The target is a GNAT family N-acetyltransferase, a type of enzyme that transfers acetyl groups from acetyl-CoA. Its site spans two helical stretches and neighbouring loops, mixing lysines with nonpolar side chains.

Target sequence: MAASYKTFVEIPSITDYLHLRKAAGLTPRSHEAAKRGLPNTVVSALIRNGENVVAMGRVIGDGLCYQIVDIAVLPEHQGRGLGKEIMSTLMDKLKEIATTEVYISLIADGDASFLYKKYGFKETAPVSIGMAMWIGQ

Starting antibody Fv: VH: QVQLVQSGAEVKKPGASVKVSCKGSGYNITNYMTHWVRQAPGQRLEWIGEIIASTDFERYNQKFKGRVTLTVDISASTAYMELSSLRSEDTAVYYCARSGFLDEDEEIWGQGTLVTVSS VL: DVVMTQSPLSLPVTPGEPASISCRSSQSLLDSIFGNFLNWYLQKPGQSPQLLIYGASNRASGVPDRFSGSGSGTDFTLKISRVEAEDVGVYYCMQSLENPPTFGQGTKVEIK

Predicted starting complex, target first:
């Protein structure tokens, strides 16, 4: 049976958010952290197969800077173009809300990072490097 | 109607250059990627490179290192492929194609341009 | 370069019967977020190539239901459930994960 995918522009529920991060192998987040953080989402895209959320992506930021975060596709639904659909949806929404002098960034993982260059993202190395830390772990 | 119309066949001598044009109609060229593929007689398809004018993205097959240049004239809705220092092995049909940045479901190809390199 | 190997290279078919073409890559084409970077093309006699399948299993716009793609990682299959006379031509798989994108040798499908 073919899957029936539909794309929605909405913030994931806490349950779906945590499930997708865990299933995609991303760093675990607590229910309390998700409850605090998700309402601050600028725009988010979800894909459902029936009633089940199977992919997500989020944009955070403040109008000067935006960051694309939390791109995840459930393993059993990978290989079906869902990540590309999430990215296209987020970029279309960013074009609608972006004004002049907006900086958009992301942290690119894996072998397909060249795809982000097609959207206009440029590697910042060697001029800049990405740096990160955890607080309260 | 989305269409890609390429320039006509060319006959060149070894060492010359060729510039193939690919005029698009029915779409805004700044919203799409243009890529180039060639096919020598009796051979498989061979990817040359791709360009997105609106994001200044270009990527080339290293096989053609230094010999190929892709450009887009946005006002003319025309993509160009220039191949220099031609060799007899460059004899092929050259195709342009248009696709979405990540979404390939609406990929449209030009009719092809035969380039013959002979002495 | 990633080597793409098709099988068979020649496929005589009878209209109305199924057909299947295999494509194998020398390395995995699967990205956990973006899926498989594998396309199928048909080049009909005297024509430009046309996209049939992208992302291993997604039919391009206007492509009939009788075409389907499957597989992941290194092994991929194109199936035609019931071959029609208009399906003759050379079928190519292409990977686009590693630069440069590379094509298979082609599979020539003919009416026997």
């Amino acid at each position: 049976m073919a899957a029936s995918y539909k794309t929605f522009v909405e913030i994931p529920s806490i349950t779906d958010y945590l499930h997708l991060r865990k299933a995609a192998g991303l760093t675990p987040r607590s229910h309390e952290a998700a409850k605090r953080g998700l309402p601050n989402t600028v725009v988010s895209a979800l894909i459902r197969n029936g009633e089940n959320v199977v992919a997500m992506g989020r944009v955070i930021g403040d109008g000067l800077c935006y960051q694309i975060v939390d791109i995840a596709v459930l393993p059993e639904h990978q290989g079906r173009g869902l990540g590309k659909e999430i990215m296209s949806t987020l970029m279309d929404k960013l074009k609608e809300i972006a004004t002049t002098e907006v900086y958009i960034s992301l942290i690119a993982d894996g072998d397909a990072s060249f795809l982000y260059k097609k959207y206009g993202f440029k590697e910042t190395a060697p001029v800049s490097i990405g740096m990160a830390m955890w607080i309260g772990q | 109607q989305v269409q890609l119309v390429q320039s006509g066949a060319e006959v060149k001598k070894p060492g010359a250059s060729v510039k193939v044009s690919c005029k698009g109609s029915g779409y805004n060229i700044t919203n799409y990627m243009t890529h180039w593929v060639r096919q020598a007689p009796g051979q498989r398809l061979e990817w040359i490179g791709e360009i997105i004018a609106s994001t200044d993205f270009e990527r080339y097959n290293q096989k053609f290192k230094g010999r190929v240049t892709l450009t887009v004239d946005i006002s003319a809705s025309t993509a160009y492929m220039e191949l220099s220092s031609l060799r007899s092995e460059d004899t092929a049909v050259y195709y342009c194609a248009r696709s979405g940045f990540l979404d390939e479901d609406e990929e449209i190809w030009g009719q092809g341009t035969l380039v013959t390199v002979s002495s | 370069d990633v080597v793409m190997t098709q099988s068979p290279l020649s496929l005589p078919v009878t209209p109305g019967e199924p057909a299947s073409i295999s494509c194998r890559s020398s390395q995995s084409l699967l990205d956990s977020i973006f899926g498989n970077f594998l396309n199928w093309y048909l080049q009909k006699p005297g024509q430009s190539p046309q996209l049939l399948i992208y992302g291993a299993s997604n039919r391009a716009s206007g492509v009939p239901d009788r075409f389907s793609g499957s597989g992941s990682g290194t092994d991929f299959t194109l199936k035609i459930s019931r071959v029609e006379a208009e399906d003759v031509g050379v079928y190519y798989c292409m990977q686009s994960l590693e630069n440069p994108p590379t094509f298979g040798q082609g599979t020539k499908v003919e009416i026997k």

Every structure and binding effect here is computed, not measured. Numbering runs sequentially along each chain rather than following an antibody scheme.

## Design 1: heavy-chain L102I

In CDR-H3, Leu102 rests against target Lys84, Leu115 and Tyr119, and its backbone hydrogen-bonds to Lys84. The L102I variant brings a predicted affinity gain and is carried forward. Isoleucine keeps the same contacts, so they don't explain the improvement.

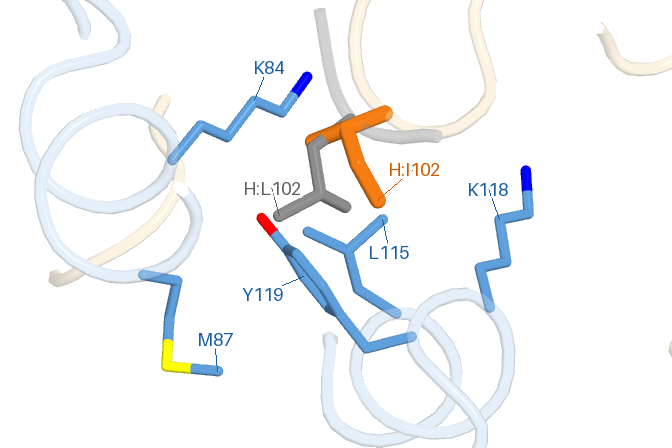
Heavy-chain L102I near target Lys84, Leu115 and Tyr119, with the old side chain gray, the new one orange and target residues blue. The close-ups each come from a single predicted structure, whose polar contacts are dashed; the description keeps to bonds found in a majority of the models.

## Design 2: heavy-chain M33D

Met33 in CDR-H1 only grazes target Lys118. Swapping in aspartate is predicted to leave binding about the same, so the swap is set aside. Asp33 forms a salt bridge with that lysine, but heavy-chain Ile102 loses its hydrogen bond and its contact with target Leu115, perhaps cancelling the benefit.

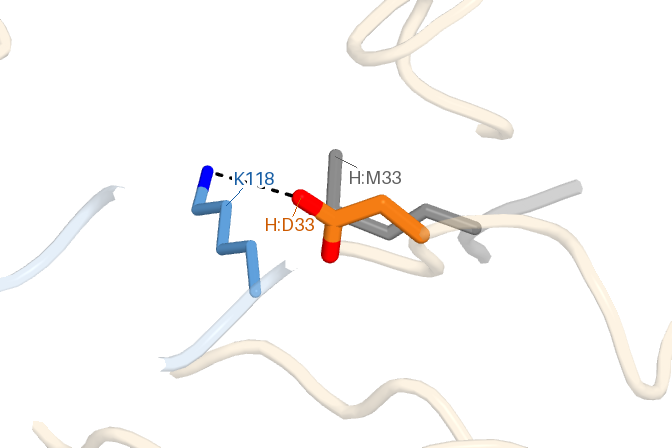
Heavy-chain M33D beside target Lys118.

## Design 3: heavy-chain M33E, light-chain L97N

Heavy-chain Met33 skims target Lys118, while Leu97 in CDR-L3 lies against target Asp111 and Ala112. The model says this pair greatly weakens the interface. Glu33 makes a salt bridge to the lysine, but Asn97 hardly reaches the target, and heavy-chain Ile102 loses contacts. Lost packing may outweigh the added charge pairing, though neither swap is isolated.

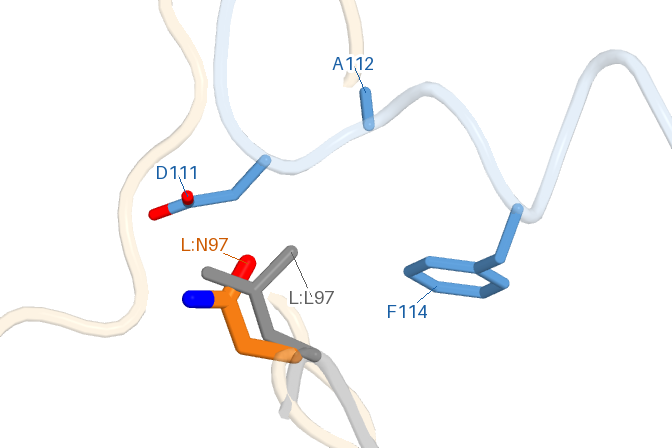
Light-chain L97N near target Asp111, Ala112 and Phe114.

## Design 4: heavy-chain I102M, light-chain F34Q

Heavy-chain Ile102 touches target Lys84, Leu115 and Tyr119. Phe34 in CDR-L1 nestles among target Gly83, Lys84, Met87, Leu115 and Tyr116. From what the model says, the pair likely diminishes binding sharply. No reliable pose emerges. Polar glutamine plausibly suits that largely nonpolar patch poorly, but methionine may contribute too.

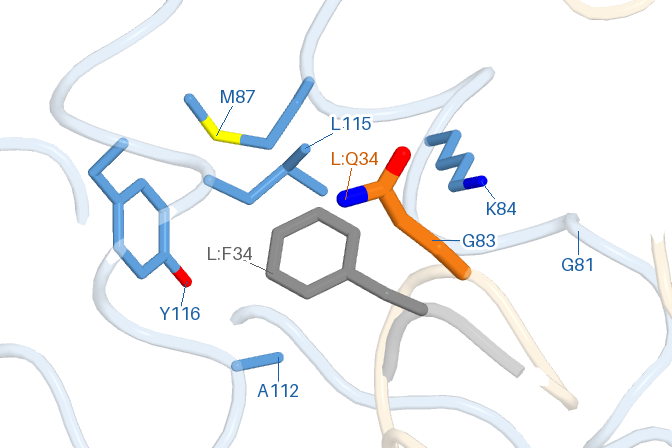
Light-chain F34Q, overlaid on the earlier pose, near target Met87, Leu115 and Tyr116.

## Design 5: heavy-chain T55F

Thr55 in CDR-H2 hydrogen-bonds to the backbone of target Lys118. The computed outcome of T55F is a less stable complex. Phenylalanine leans on target Tyr119 and Gly120 but has no hydroxyl to keep the bond. The new packing probably fails to repay that loss.

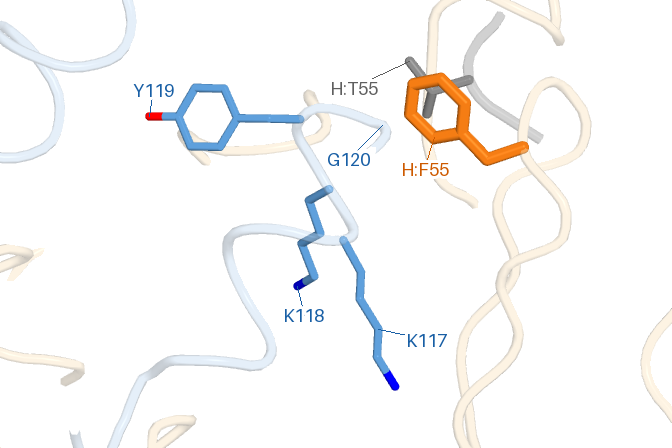
Heavy-chain T55F near target Lys118, Tyr119 and Gly120.

## Design 6: heavy-chain F57Q

Phe57, also in CDR-H2, lies against target Lys117 and Lys118. The F57Q variant shows a large loss of predicted affinity. It cannot be placed with confidence, leaving no contacts to inspect. Lysines have long hydrocarbon stems, which a flat ring likely covers better than a flexible amide.

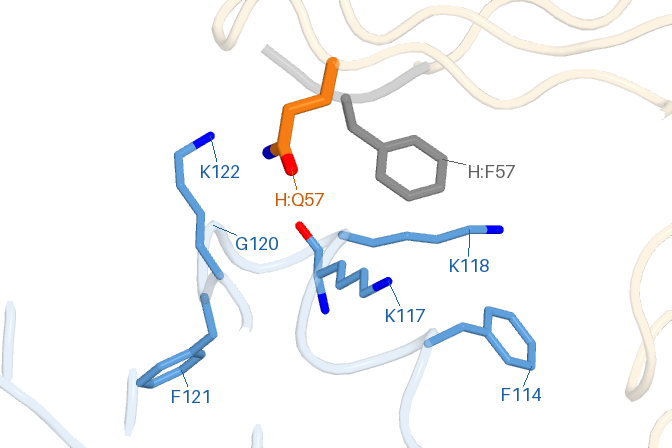
Heavy-chain F57Q, overlaid on the earlier pose, near target Lys117 and Lys118.

## Design 7: heavy-chain M33D, light-chain E98H

Heavy-chain Met33 brushes target Lys118, and Glu98 in CDR-L3 sits near target Asp111, another negative charge. Swapping in both residues is expected to make a stronger binder, and this becomes the best design so far.

Asp33 again pairs with the lysine, His98 settles against the aspartate, and heavy-chain Phe101 gains contact with target Lys118 and Tyr119. Since M33D alone made little difference, relief of charge repulsion by E98H is the likely explanation, possibly with help from Asp33.

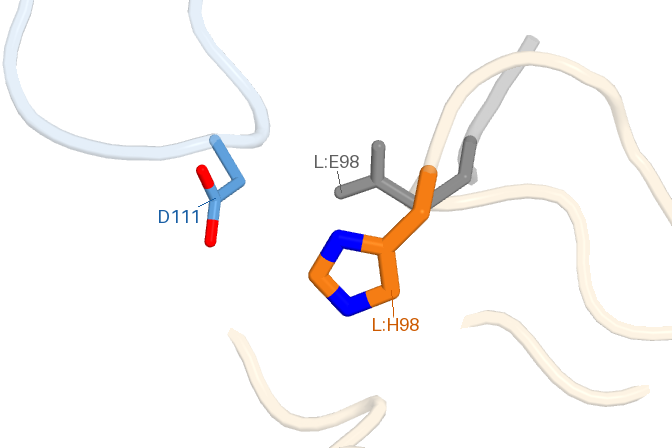
Light-chain E98H beside target Asp111.

## Design 8: heavy-chain I52L

Ile52 in CDR-H2 presses against target Lys118. According to the model, I52L likely enhances binding, and it is kept. Leucine touches the same lysine, while heavy-chain Phe101 now also reaches target Lys84 and Leu115. The altered branching may let the surrounding loops seat more snugly.

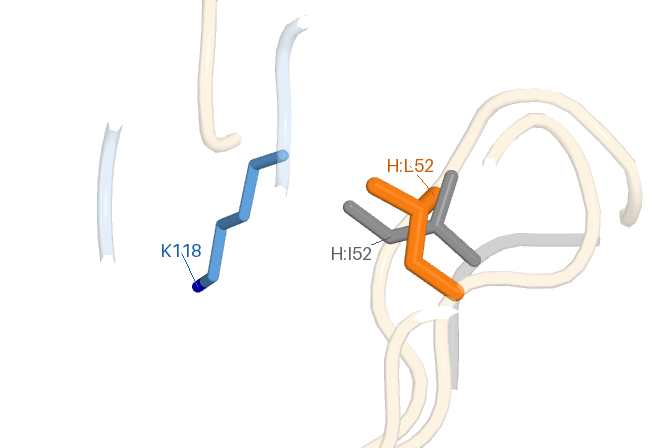
Heavy-chain I52L beside target Lys118.

## Design 9: heavy-chain L52Q, light-chain S96Y

Heavy-chain Leu52 rests on target Lys118, while Ser96 in CDR-L3 scarcely meets target Phe114. The predicted outcome is a strongly destabilized complex. Both new side chains make only glancing contact, and heavy-chain Thr55 and Phe101 lose some packing. Removing nonpolar cover from the lysine may be costly, as may adding tyrosine's bulk.

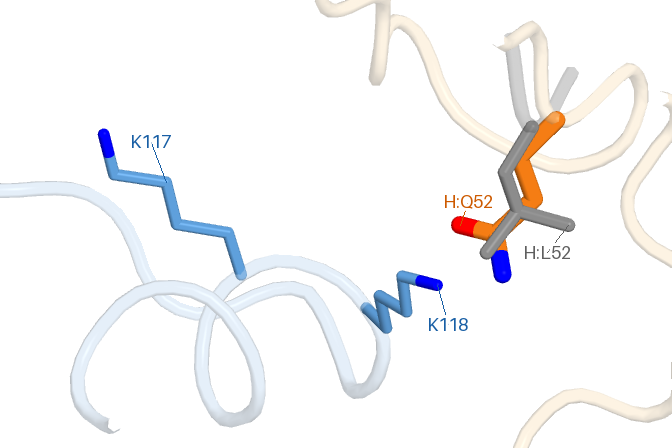
Heavy-chain L52Q near target Lys117 and Lys118.

## Design 10: heavy-chain T55S, light-chain L97W

Heavy-chain Thr55 now hydrogen-bonds with target Lys117 and Lys122 and touches Lys118 and Gly120. Light-chain Leu97 contacts target Asp111 and Ala112. This variant loses predicted affinity.

Ser55 bonds to the backbone of target Lys118 instead. Trp97 extends to target Phe114 and Leu115, but light-chain Asp31, Phe37 and His98 lose contacts. Either the trimmed threonine or crowding by tryptophan could be responsible.

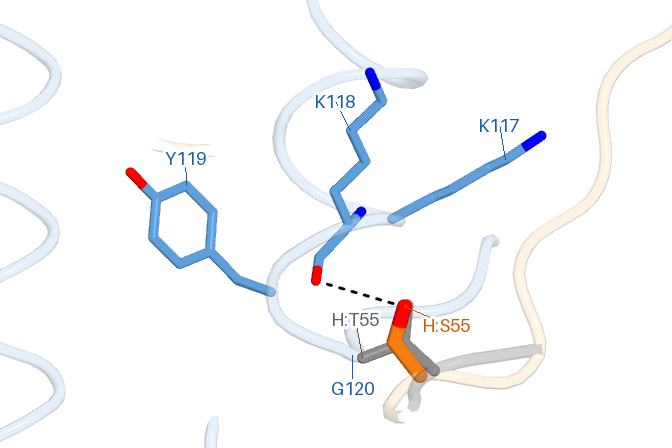
Heavy-chain T55S near target Lys117, Lys118 and Gly120.

## Design 11: heavy-chain F57H

Heavy-chain Phe57 still covers target Lys117 and Lys118. The model says F57H weakens the interface. Histidine touches both, so the contacts alone don't account for the drop. Its smaller, more polar ring is presumably a poorer match for the lysine stems.

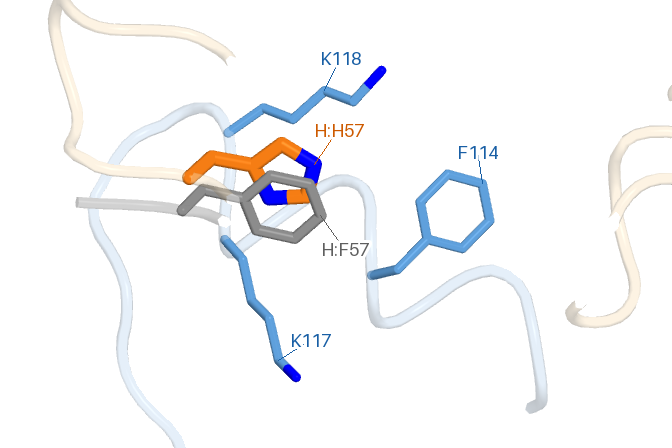
Heavy-chain F57H near target Phe114, Lys117 and Lys118.

## Design 12: heavy-chain T55D and F57E

Together, heavy-chain Thr55 and Phe57 engage target Lys117, Lys118, Gly120 and Lys122. Going by the model, making both acidic likely diminishes binding severely. Glu57 forms a salt bridge with target Lys122, but the original packing and hydrogen bonds disappear. Opposite charge seems a poor substitute for close fit here.

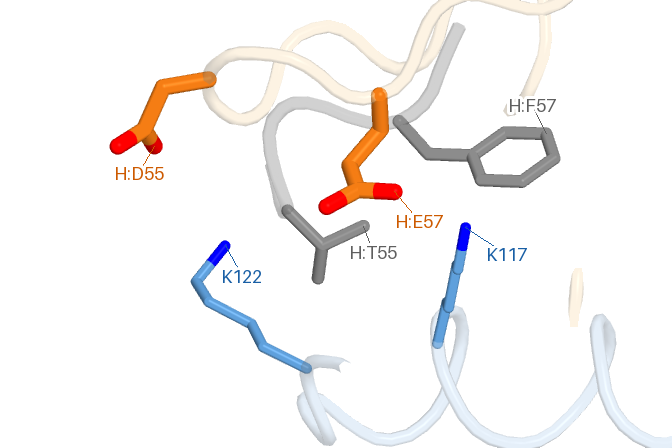
Heavy-chain T55D and F57E near target Lys117 and Lys122, with the old binder overlaid on the new pose.

## Design 13: light-chain G35T and H98Y

Gly35 in CDR-L1 lightly brushes target Gln78 and Gly79, while light-chain His98 sits against target Asp111. The modelled outcome is a less stable complex. Tyr98 adds a hydrogen bond to that aspartate, and Thr35 remains peripheral. Nearby contacts shift, with light-chain Ser32 losing its bond to target Gln78. The loop may need glycine's flexibility, though the swaps' effects can't be separated.

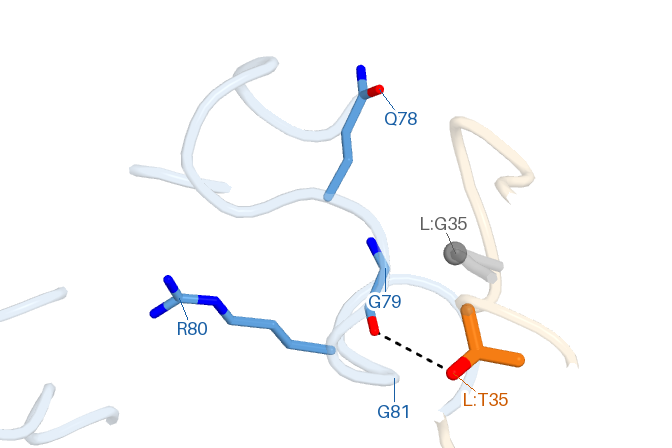
Light-chain G35T near target Gln78, Gly79, Arg80 and Gly81.

## Design 14: light-chain F34S

Light-chain Phe34 spans both target helices, touching Gly83, Lys84, Met87, Ala112, Leu115 and Tyr116. The F34S variant has lower predicted affinity. Serine's backbone hydrogen-bonds to that of target Gly79, which apparently cannot replace the ring's broad packing.

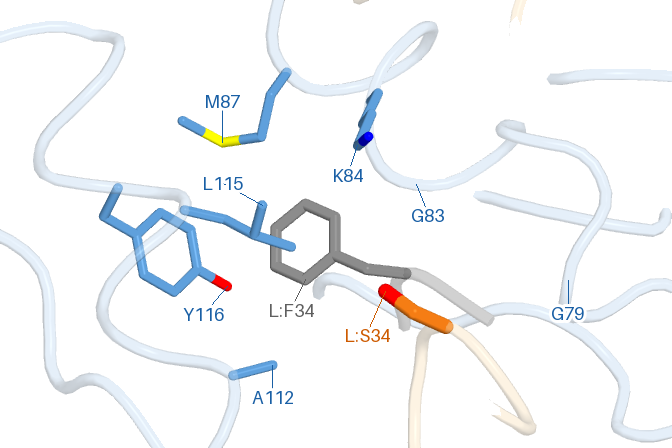
Light-chain F34S near target Gly79, Met87, Leu115 and Tyr116.

## What this target wants

The best overall is design 8, carrying heavy-chain M33D, I52L and L102I with light-chain E98H. It is predicted to bind far better than the start, with moderate confidence in its modelled interface.

Final sequences: VH: QVQLVQSGAEVKKPGASVKVSCKGSGYNITNYDTHWVRQAPGQRLEWIGEILASTDFERYNQKFKGRVTLTVDISASTAYMELSSLRSEDTAVYYCARSGFIDEDEEIWGQGTLVTVSS VL: DVVMTQSPLSLPVTPGEPASISCRSSQSLLDSIFGNFLNWYLQKPGQSPQLLIYGASNRASGVPDRFSGSGSGTDFTLKISRVEAEDVGVYYCMQSLHNPPTFGQGTKVEIK

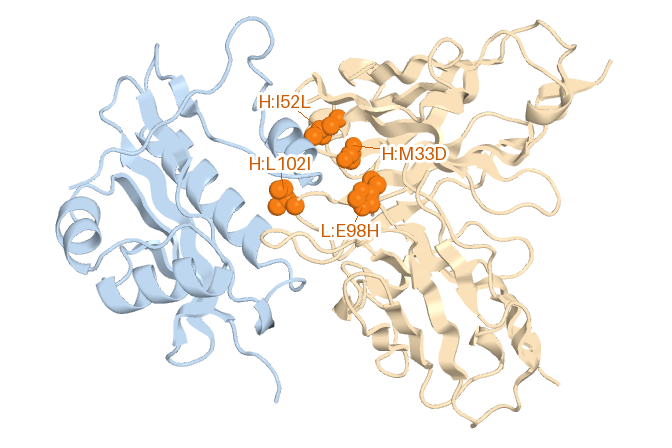
The final complex, with the target pale blue, the binder pale orange and side chains that differ from the start as orange spheres.

The predictions favor surrounding target Lys118 with both charge and nonpolar packing. On the heavy chain, Asp33 and Glu50 supply salt bridges, although adding Asp33 alone brings no clear gain. Leu52 and Phe57 provide hydrophobic cover, and compact Thr55 bonds to the target backbone. In CDR-H3, isoleucine is preferred to leucine at 102, beside Phe101, which spans the helices, and near Glu104, which pairs with target Lys84.

On the light chain, they favor aromatic Phe34 against the nonpolar patch and histidine over glutamate at 98, next to target Asp111. Light-chain Leu97 and Gly35 look worth keeping, though that evidence comes from paired swaps. Above all, the predictions argue against trading well-packed hydrophobic side chains for polar ones, even when the trade buys a salt bridge or hydrogen bond.